A glycine, the one residue with no side chain, lies in a strand at the heart of this binding site, leaving an open patch among hydrophobic and acidic neighbors. The target is a DUF2007 domain-containing protein from Enterococcus, and the starting design is a 72-residue minibinder. Nothing here is measured at the bench: every structure and every effect on binding is computed.

Target: MKDKPQMIRASIDTRFLNQYIKMLIPAIQRKFDVEPGIEGSLFSETNSIDEMHILFLSTDEQAQDIFDFINSKWQFESEPILAS

Starting design: MSEEELRARLRAALAELKERYGYDETLDPPSQVMRVEVARVLRRLAEENGVDYREVYKVYFRYRYDVLRRRA

Computed backbone of the complex, before any changes:
Amino acid sequence: MKDKPQMIRASIDTRFLNQYIKMLIPAIQRKFDVEPGIEGSLFSETNSIDEMHILFLSTDEQAQDIFDFINSKWQFESEPILAS
Amino acid sequence: MSEEELRARLRAALAELKERYGYDETLDPPSQVMRVEVARVLRRLAEENGVDYREVYKVYFRYRYDVLRRRA
């Protein structure tokens, strides 16, 4: 019933953060009709691997569907995590 | 775009967000819903203005620091 805050943690090369945003976010919006936000890592401007947090409002069931979609379609530096 | 212009657009977007949803922006840590909504604003600003997302995030953190410093 209730939409609630959801977060997917994905390890990426932060030099390509904007490219991930341009490719991944529209795909999620198109398939699931949700508007995700992005929260990037703040700890290194030169780090080649860091975390991207994908934030959205959805049911737990829909969040799992979004996670499965992302995990099936994109490769990350490590396996992404659906955080609770 | 100049940093000054980006700051102004960010403040306008955050003010609209606060008005629409009634967030207490002085809350630290922010509520989880506020965190989602702010993340949406940052992404939209970067995309709509063709600005590197990291620059938007840096401007947001300076704004956040100033807000929290003033609430005392």

The binder's second helix crosses that glycine, the target's G37, and the neighboring strand that carries L55. Its third helix and the loop before it meet the target around L17, N18 and L42. Each candidate is made from the current lead, meaning the best design so far.

The first candidate changes R to N at position 43, in the second helix. The arginine rests against the target's I21, I25 and I38, forms a salt bridge with E35 and hydrogen-bonds to the backbone of P36. Following this mutation, the target is predicted to be bound better, and the candidate becomes the current lead. N43 stays against the target's I25 and I38 and hydrogen-bonds to the I38 backbone. Meanwhile the binder's R40 picks up a salt bridge to the target's E35, and its R35 a hydrogen bond to the target's H53. A short amide probably suits this stretch of exposed backbone.

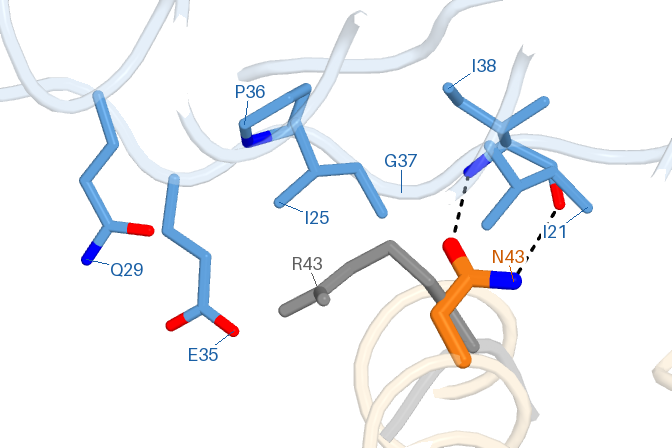
R to N at position 43, with the old side chain gray, the new one orange and target residues, including I25, E35 and I38, blue. These views use one predicted model apiece and draw its polar contacts as dashes; the discussion ignores those that don't recur across predictions.

Next comes V to K at position 36, where the second helix's valine sits against the target's L55, F56 and L57. Introducing lysine is expected to lower binding sharply. No reliable bound arrangement emerges, so there are no new contacts to read, but burying a charge against a hydrophobic strand is likely to be costly.

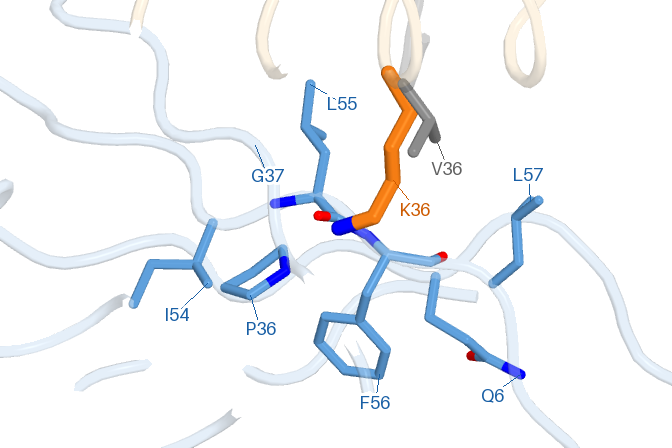
V to K at position 36, overlaid on the earlier pose beside the target's L55, F56 and L57.

Another candidate pairs V to E at position 33 with N to K at position 43. The valine touches the target's P5, while the asparagine holds the I38 backbone. In the prediction, this binder falls far short of the current lead and cannot be placed with confidence. Both mutations put charge beside nonpolar residues, and either could be responsible.

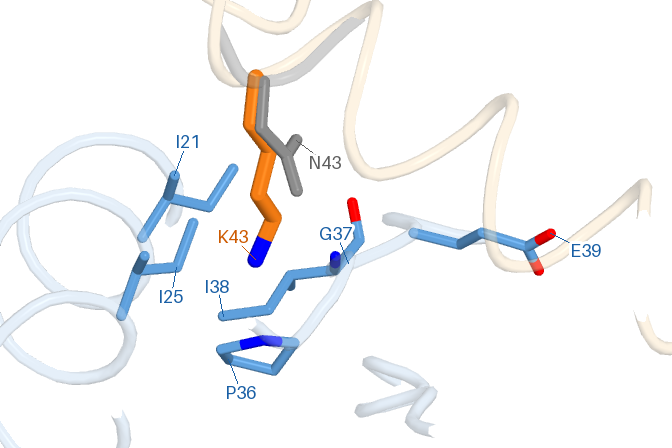
N to K at position 43, overlaid on the earlier pose near the target's I21, I25 and I38.

N to E at position 43 replaces that same backbone-bonding asparagine, this time alone. The variant is predicted to be strongly affinity-lowering, and its position on the target is uncertain. Unlike an amide, a charged glutamate side chain cannot donate a hydrogen bond, and it may sit poorly beside the target's isoleucines.

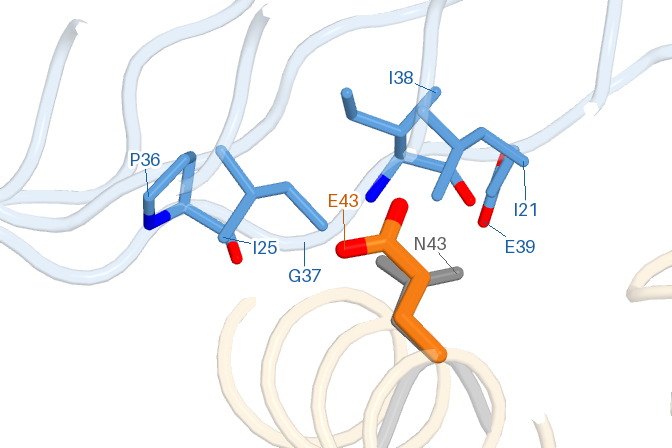
N to E at position 43, overlaid on the earlier pose near the target's I25 and I38.

Two turns back along the helix is R to N at position 35. This arginine forms a salt bridge with the target's E39, hydrogen-bonds to H53 and leans on L55. The mutation seems highly unfavorable to modelled binding, and yields no dependable complex. Asparagine is neutral and probably too short to span those partners.

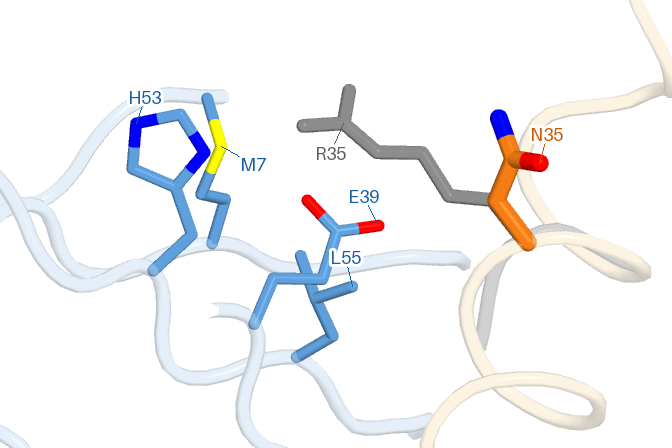
R to N at position 35, overlaid on the earlier pose by the target's E39, H53 and L55.

The next candidate combines E to W at position 37 with A to F at position 39, both in the second helix. The glutamate only grazes the target's L57, and the alanine touches just G37. With these mutations, the target is predicted to be bound better, so both join N43 in the current lead. F39 spreads over the target's G37, I38, E39 and L55, and the binder's Y57 gains contact with the target's G40 and L42. W37 still hardly reaches the target. The contacts suggest that the ring fills the space above the glycine, though this pair alone cannot assign the credit.

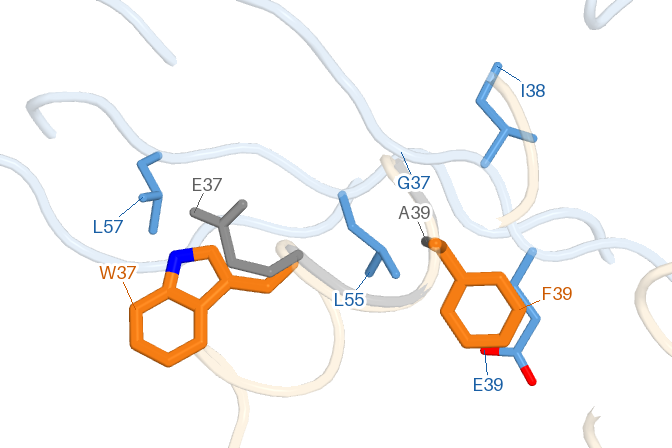
A to F at position 39 and E to W at position 37, with the target's G37, I38, E39, L55 and L57.

N to S at position 43 shortens the residue that nestles against the target's I25 and bonds to the I38 backbone. Introducing serine greatly lowers predicted binding, leaving no trustworthy structure. Being small and polar is apparently not enough, perhaps because the hydroxyl cannot reach as far as the amide.

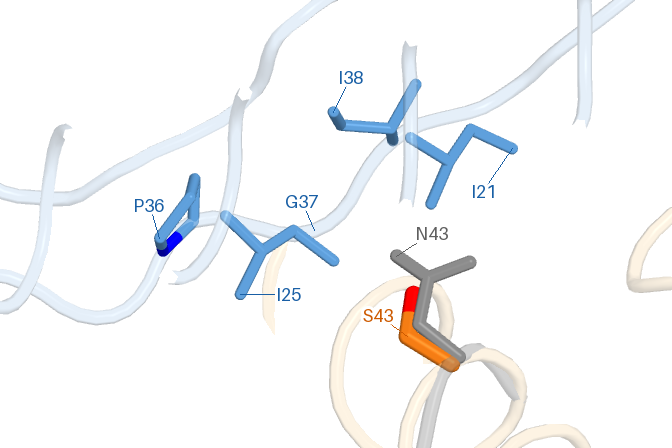
N to S at position 43, overlaid on the earlier pose near the target's I25 and I38.

R to N at position 40 arrives together with N to T at position 43. In the current lead, R40 lies along the target's E35 and P36, and N43 against I25 and I38. As modelled, the binder badly underperforms the current lead, with no clear docking position. Branched threonine may miss the backbone bond, but shortening R40 could also contribute.

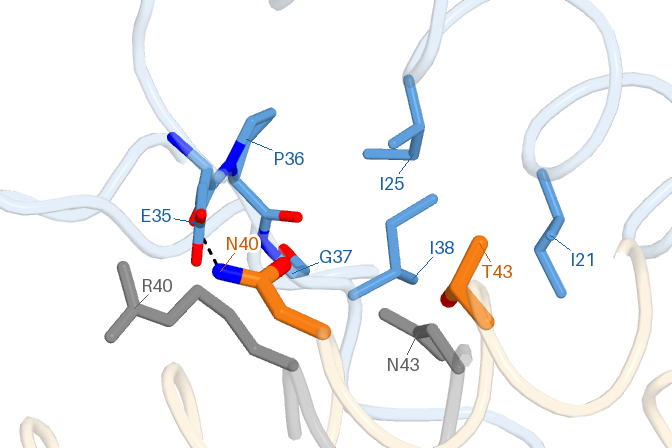
R to N at position 40 and N to T at position 43, with the target's I25, E35, P36 and I38.

The following candidate makes F to V at position 39 and N to R at position 43, exchanging the ring over the target's G37 and the amide bonded to I38. It is computed to be strongly affinity-lowering, and no convincing complex forms. Arginine has already done less well than asparagine here, and valine probably covers less of the strand than phenylalanine.

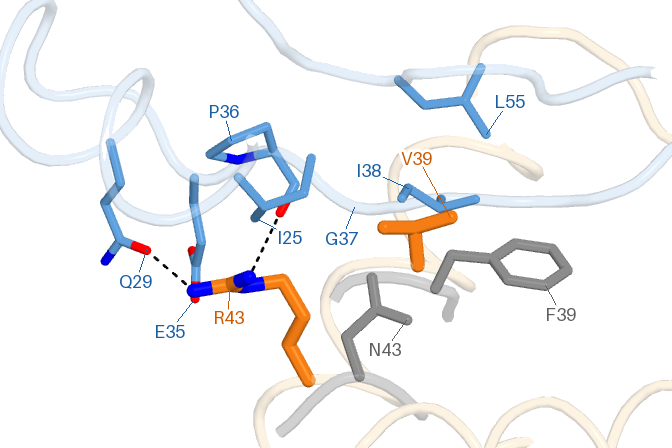
F to V at position 39 and N to R at position 43, with the target's I25, G37, I38 and L55.

In the loop before the third helix, D to Y at position 52 replaces an aspartate that hydrogen-bonds to the target's N18. The mutation appears very unfavorable to predicted binding, and the binder's placement is unresolved. A bulky ring might lose that bond or disturb the start of the helix, which aspartates often stabilize.

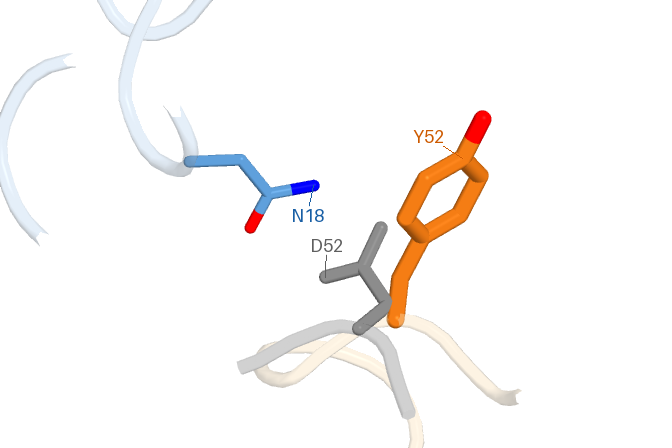
D to Y at position 52, with the target's N18.

Now take V to A at position 36 with F to M at position 39. Between them, the old residues cover the target's G37 to E39 and L55 to L57. After these mutations, the target is expected to be bound far more weakly than by the current lead. There is no reliable structure to inspect, but both replacements are nonpolar, so size or shape probably matters at one position at least.

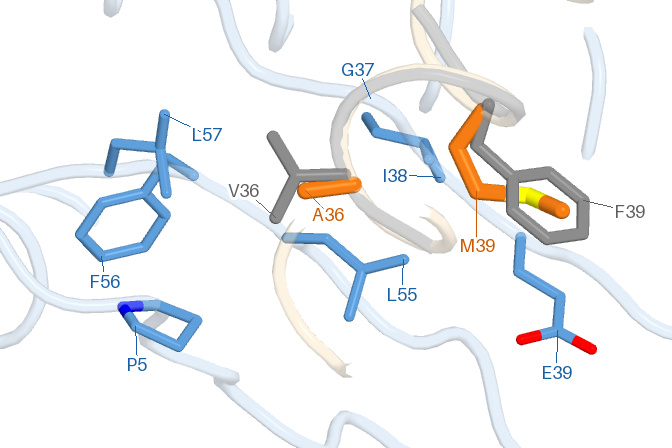
V to A at position 36 and F to M at position 39, overlaid on the earlier pose by the target's G37, L55 and L57.

R to F at position 35 and F to K at position 39 effectively swap a charge and a ring. The arginine pairs with the target's E39 and H53, and the phenylalanine covers G37. Introducing both cuts predicted binding steeply, with no credible pose. The same kinds of chemistry are present, but presumably they now face unsuitable partners.

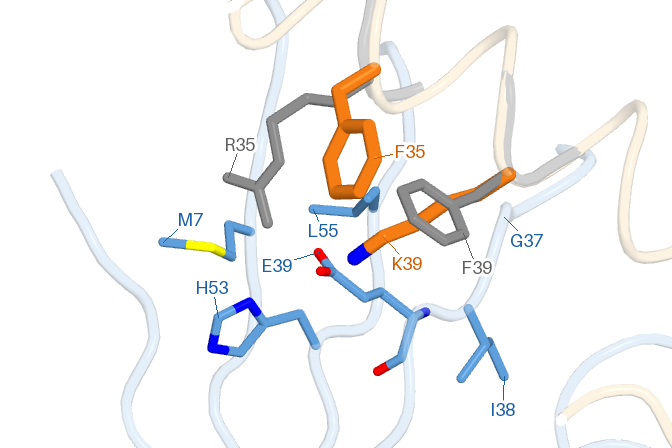
R to F at position 35 and F to K at position 39, overlaid on the earlier pose by the target's G37, E39 and H53.

On the third helix, R to N at position 54 alters a residue that hydrogen-bonds to the backbone of the target's T14 and S41 and rests on L17. This binder trails the current lead by a wide margin in the prediction and finds no well-defined position. Asparagine likely lacks the length to bridge the two target loops.

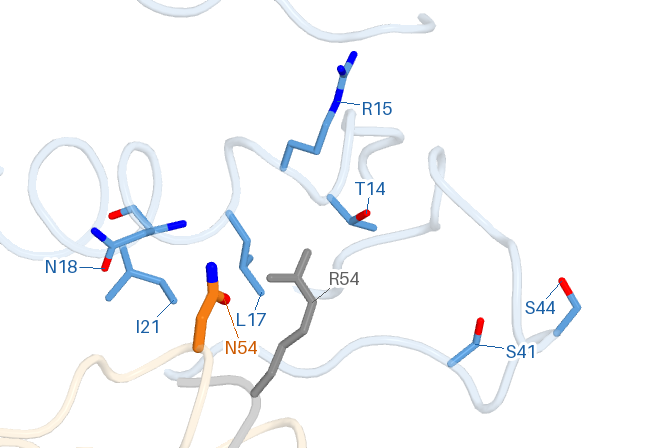
R to N at position 54, with the target's T14, L17 and S41.

N to M at position 43 puts a hydrophobic side chain where the amide meets the target's I25 and I38. The variant is predicted to be strongly affinity-lowering, though here the contacts can be read. M43 touches the target's I21 instead and makes no backbone bond, while the binder's R35 loses the target's H53 and L55, and its V33 loses P5. This supports the idea that the hydrogen bond matters more here than added hydrophobic surface.

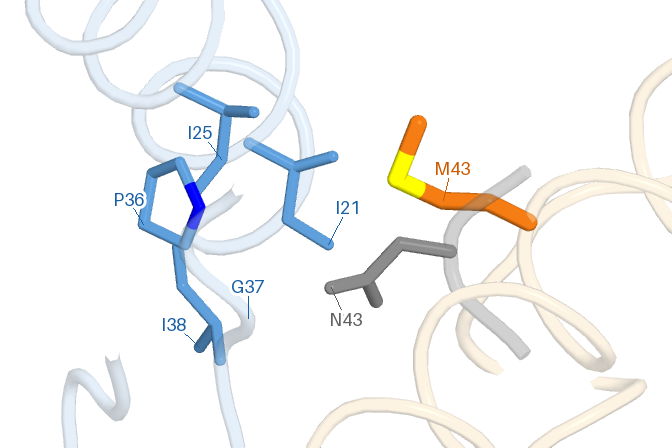
N to M at position 43, with the target's I21, I25 and I38.

Another pairing is R to N at position 35 with R to E at position 40. The first arginine engages the target's E39, H53 and L55, and the second its E35 and P36. Together the mutations look highly unfavorable to computed binding, and the complex is uncertain. The change at 35 was damaging alone in an earlier lead, so any extra cost of glutamate near the target's acidic E35 cannot be separated out.

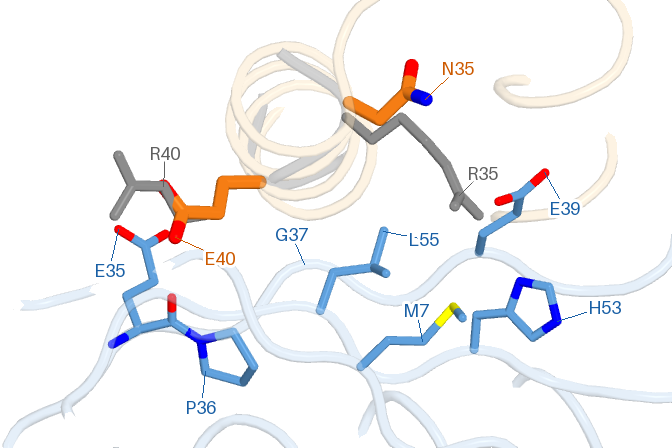
R to N at position 35 and R to E at position 40, overlaid on the earlier pose by the target's E35, E39 and H53.

F to G at position 39 removes the side chain lying across the target's G37, I38, E39 and L55. Following this mutation, the target is predicted to be bound less well, and the current lead stands. The new glycine only brushes the target's G37 and I38, and the binder's Y53 trades packing against the target's N18 and K22 for L17 and I38. Since W37 is still present, the drop suggests that the phenyl ring itself contributes, although glycine may also loosen the helix.

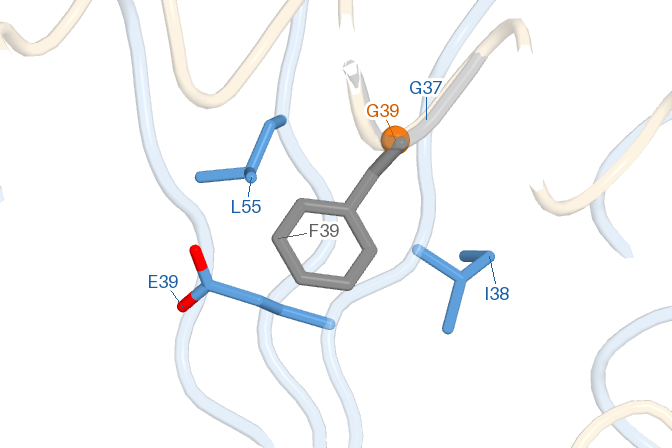
F to G at position 39, with the target's G37, I38, E39 and L55.

The best design overall carries R to N at position 43, E to W at position 37 and A to F at position 39. It is predicted to bind far better than the starting design, with a confidently modelled interface.

Final design: MSEEELRARLRAALAELKERYGYDETLDPPSQVMRVWVFRVLNRLAEENGVDYREVYKVYFRYRYDVLRRRA

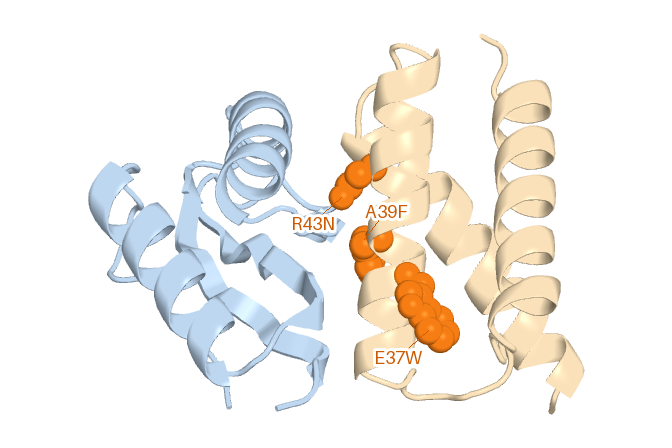
The whole final complex, with the target pale blue, the binder pale orange and the side chains that differ from the start as orange spheres.

The predictions favor a binder that fits closely along the target's G37 to E39 strand. At binder position 39, that means a broad aromatic side chain over the glycine. At 43 it means asparagine, bonded to the target's I38 backbone and preferred to arginine, glutamate, serine and methionine in single mutations. Position 36 suits a nonpolar residue such as valine against the target's L55 to L57, while W37 has no demonstrated role of its own.

Around that core, the predictions favor long arginines at 35, for the target's E39 and H53, and at 54, for the backbone of its T14 and S41, along with aspartate at 52 for its N18. The binder's R44, Y53, Y57 and F61 also make contacts but are never varied. The changes to avoid are shortening the arginines at 35 and 54, putting charge at 36 or 43, placing a bulky ring at 52 and leaving the target's G37 uncovered.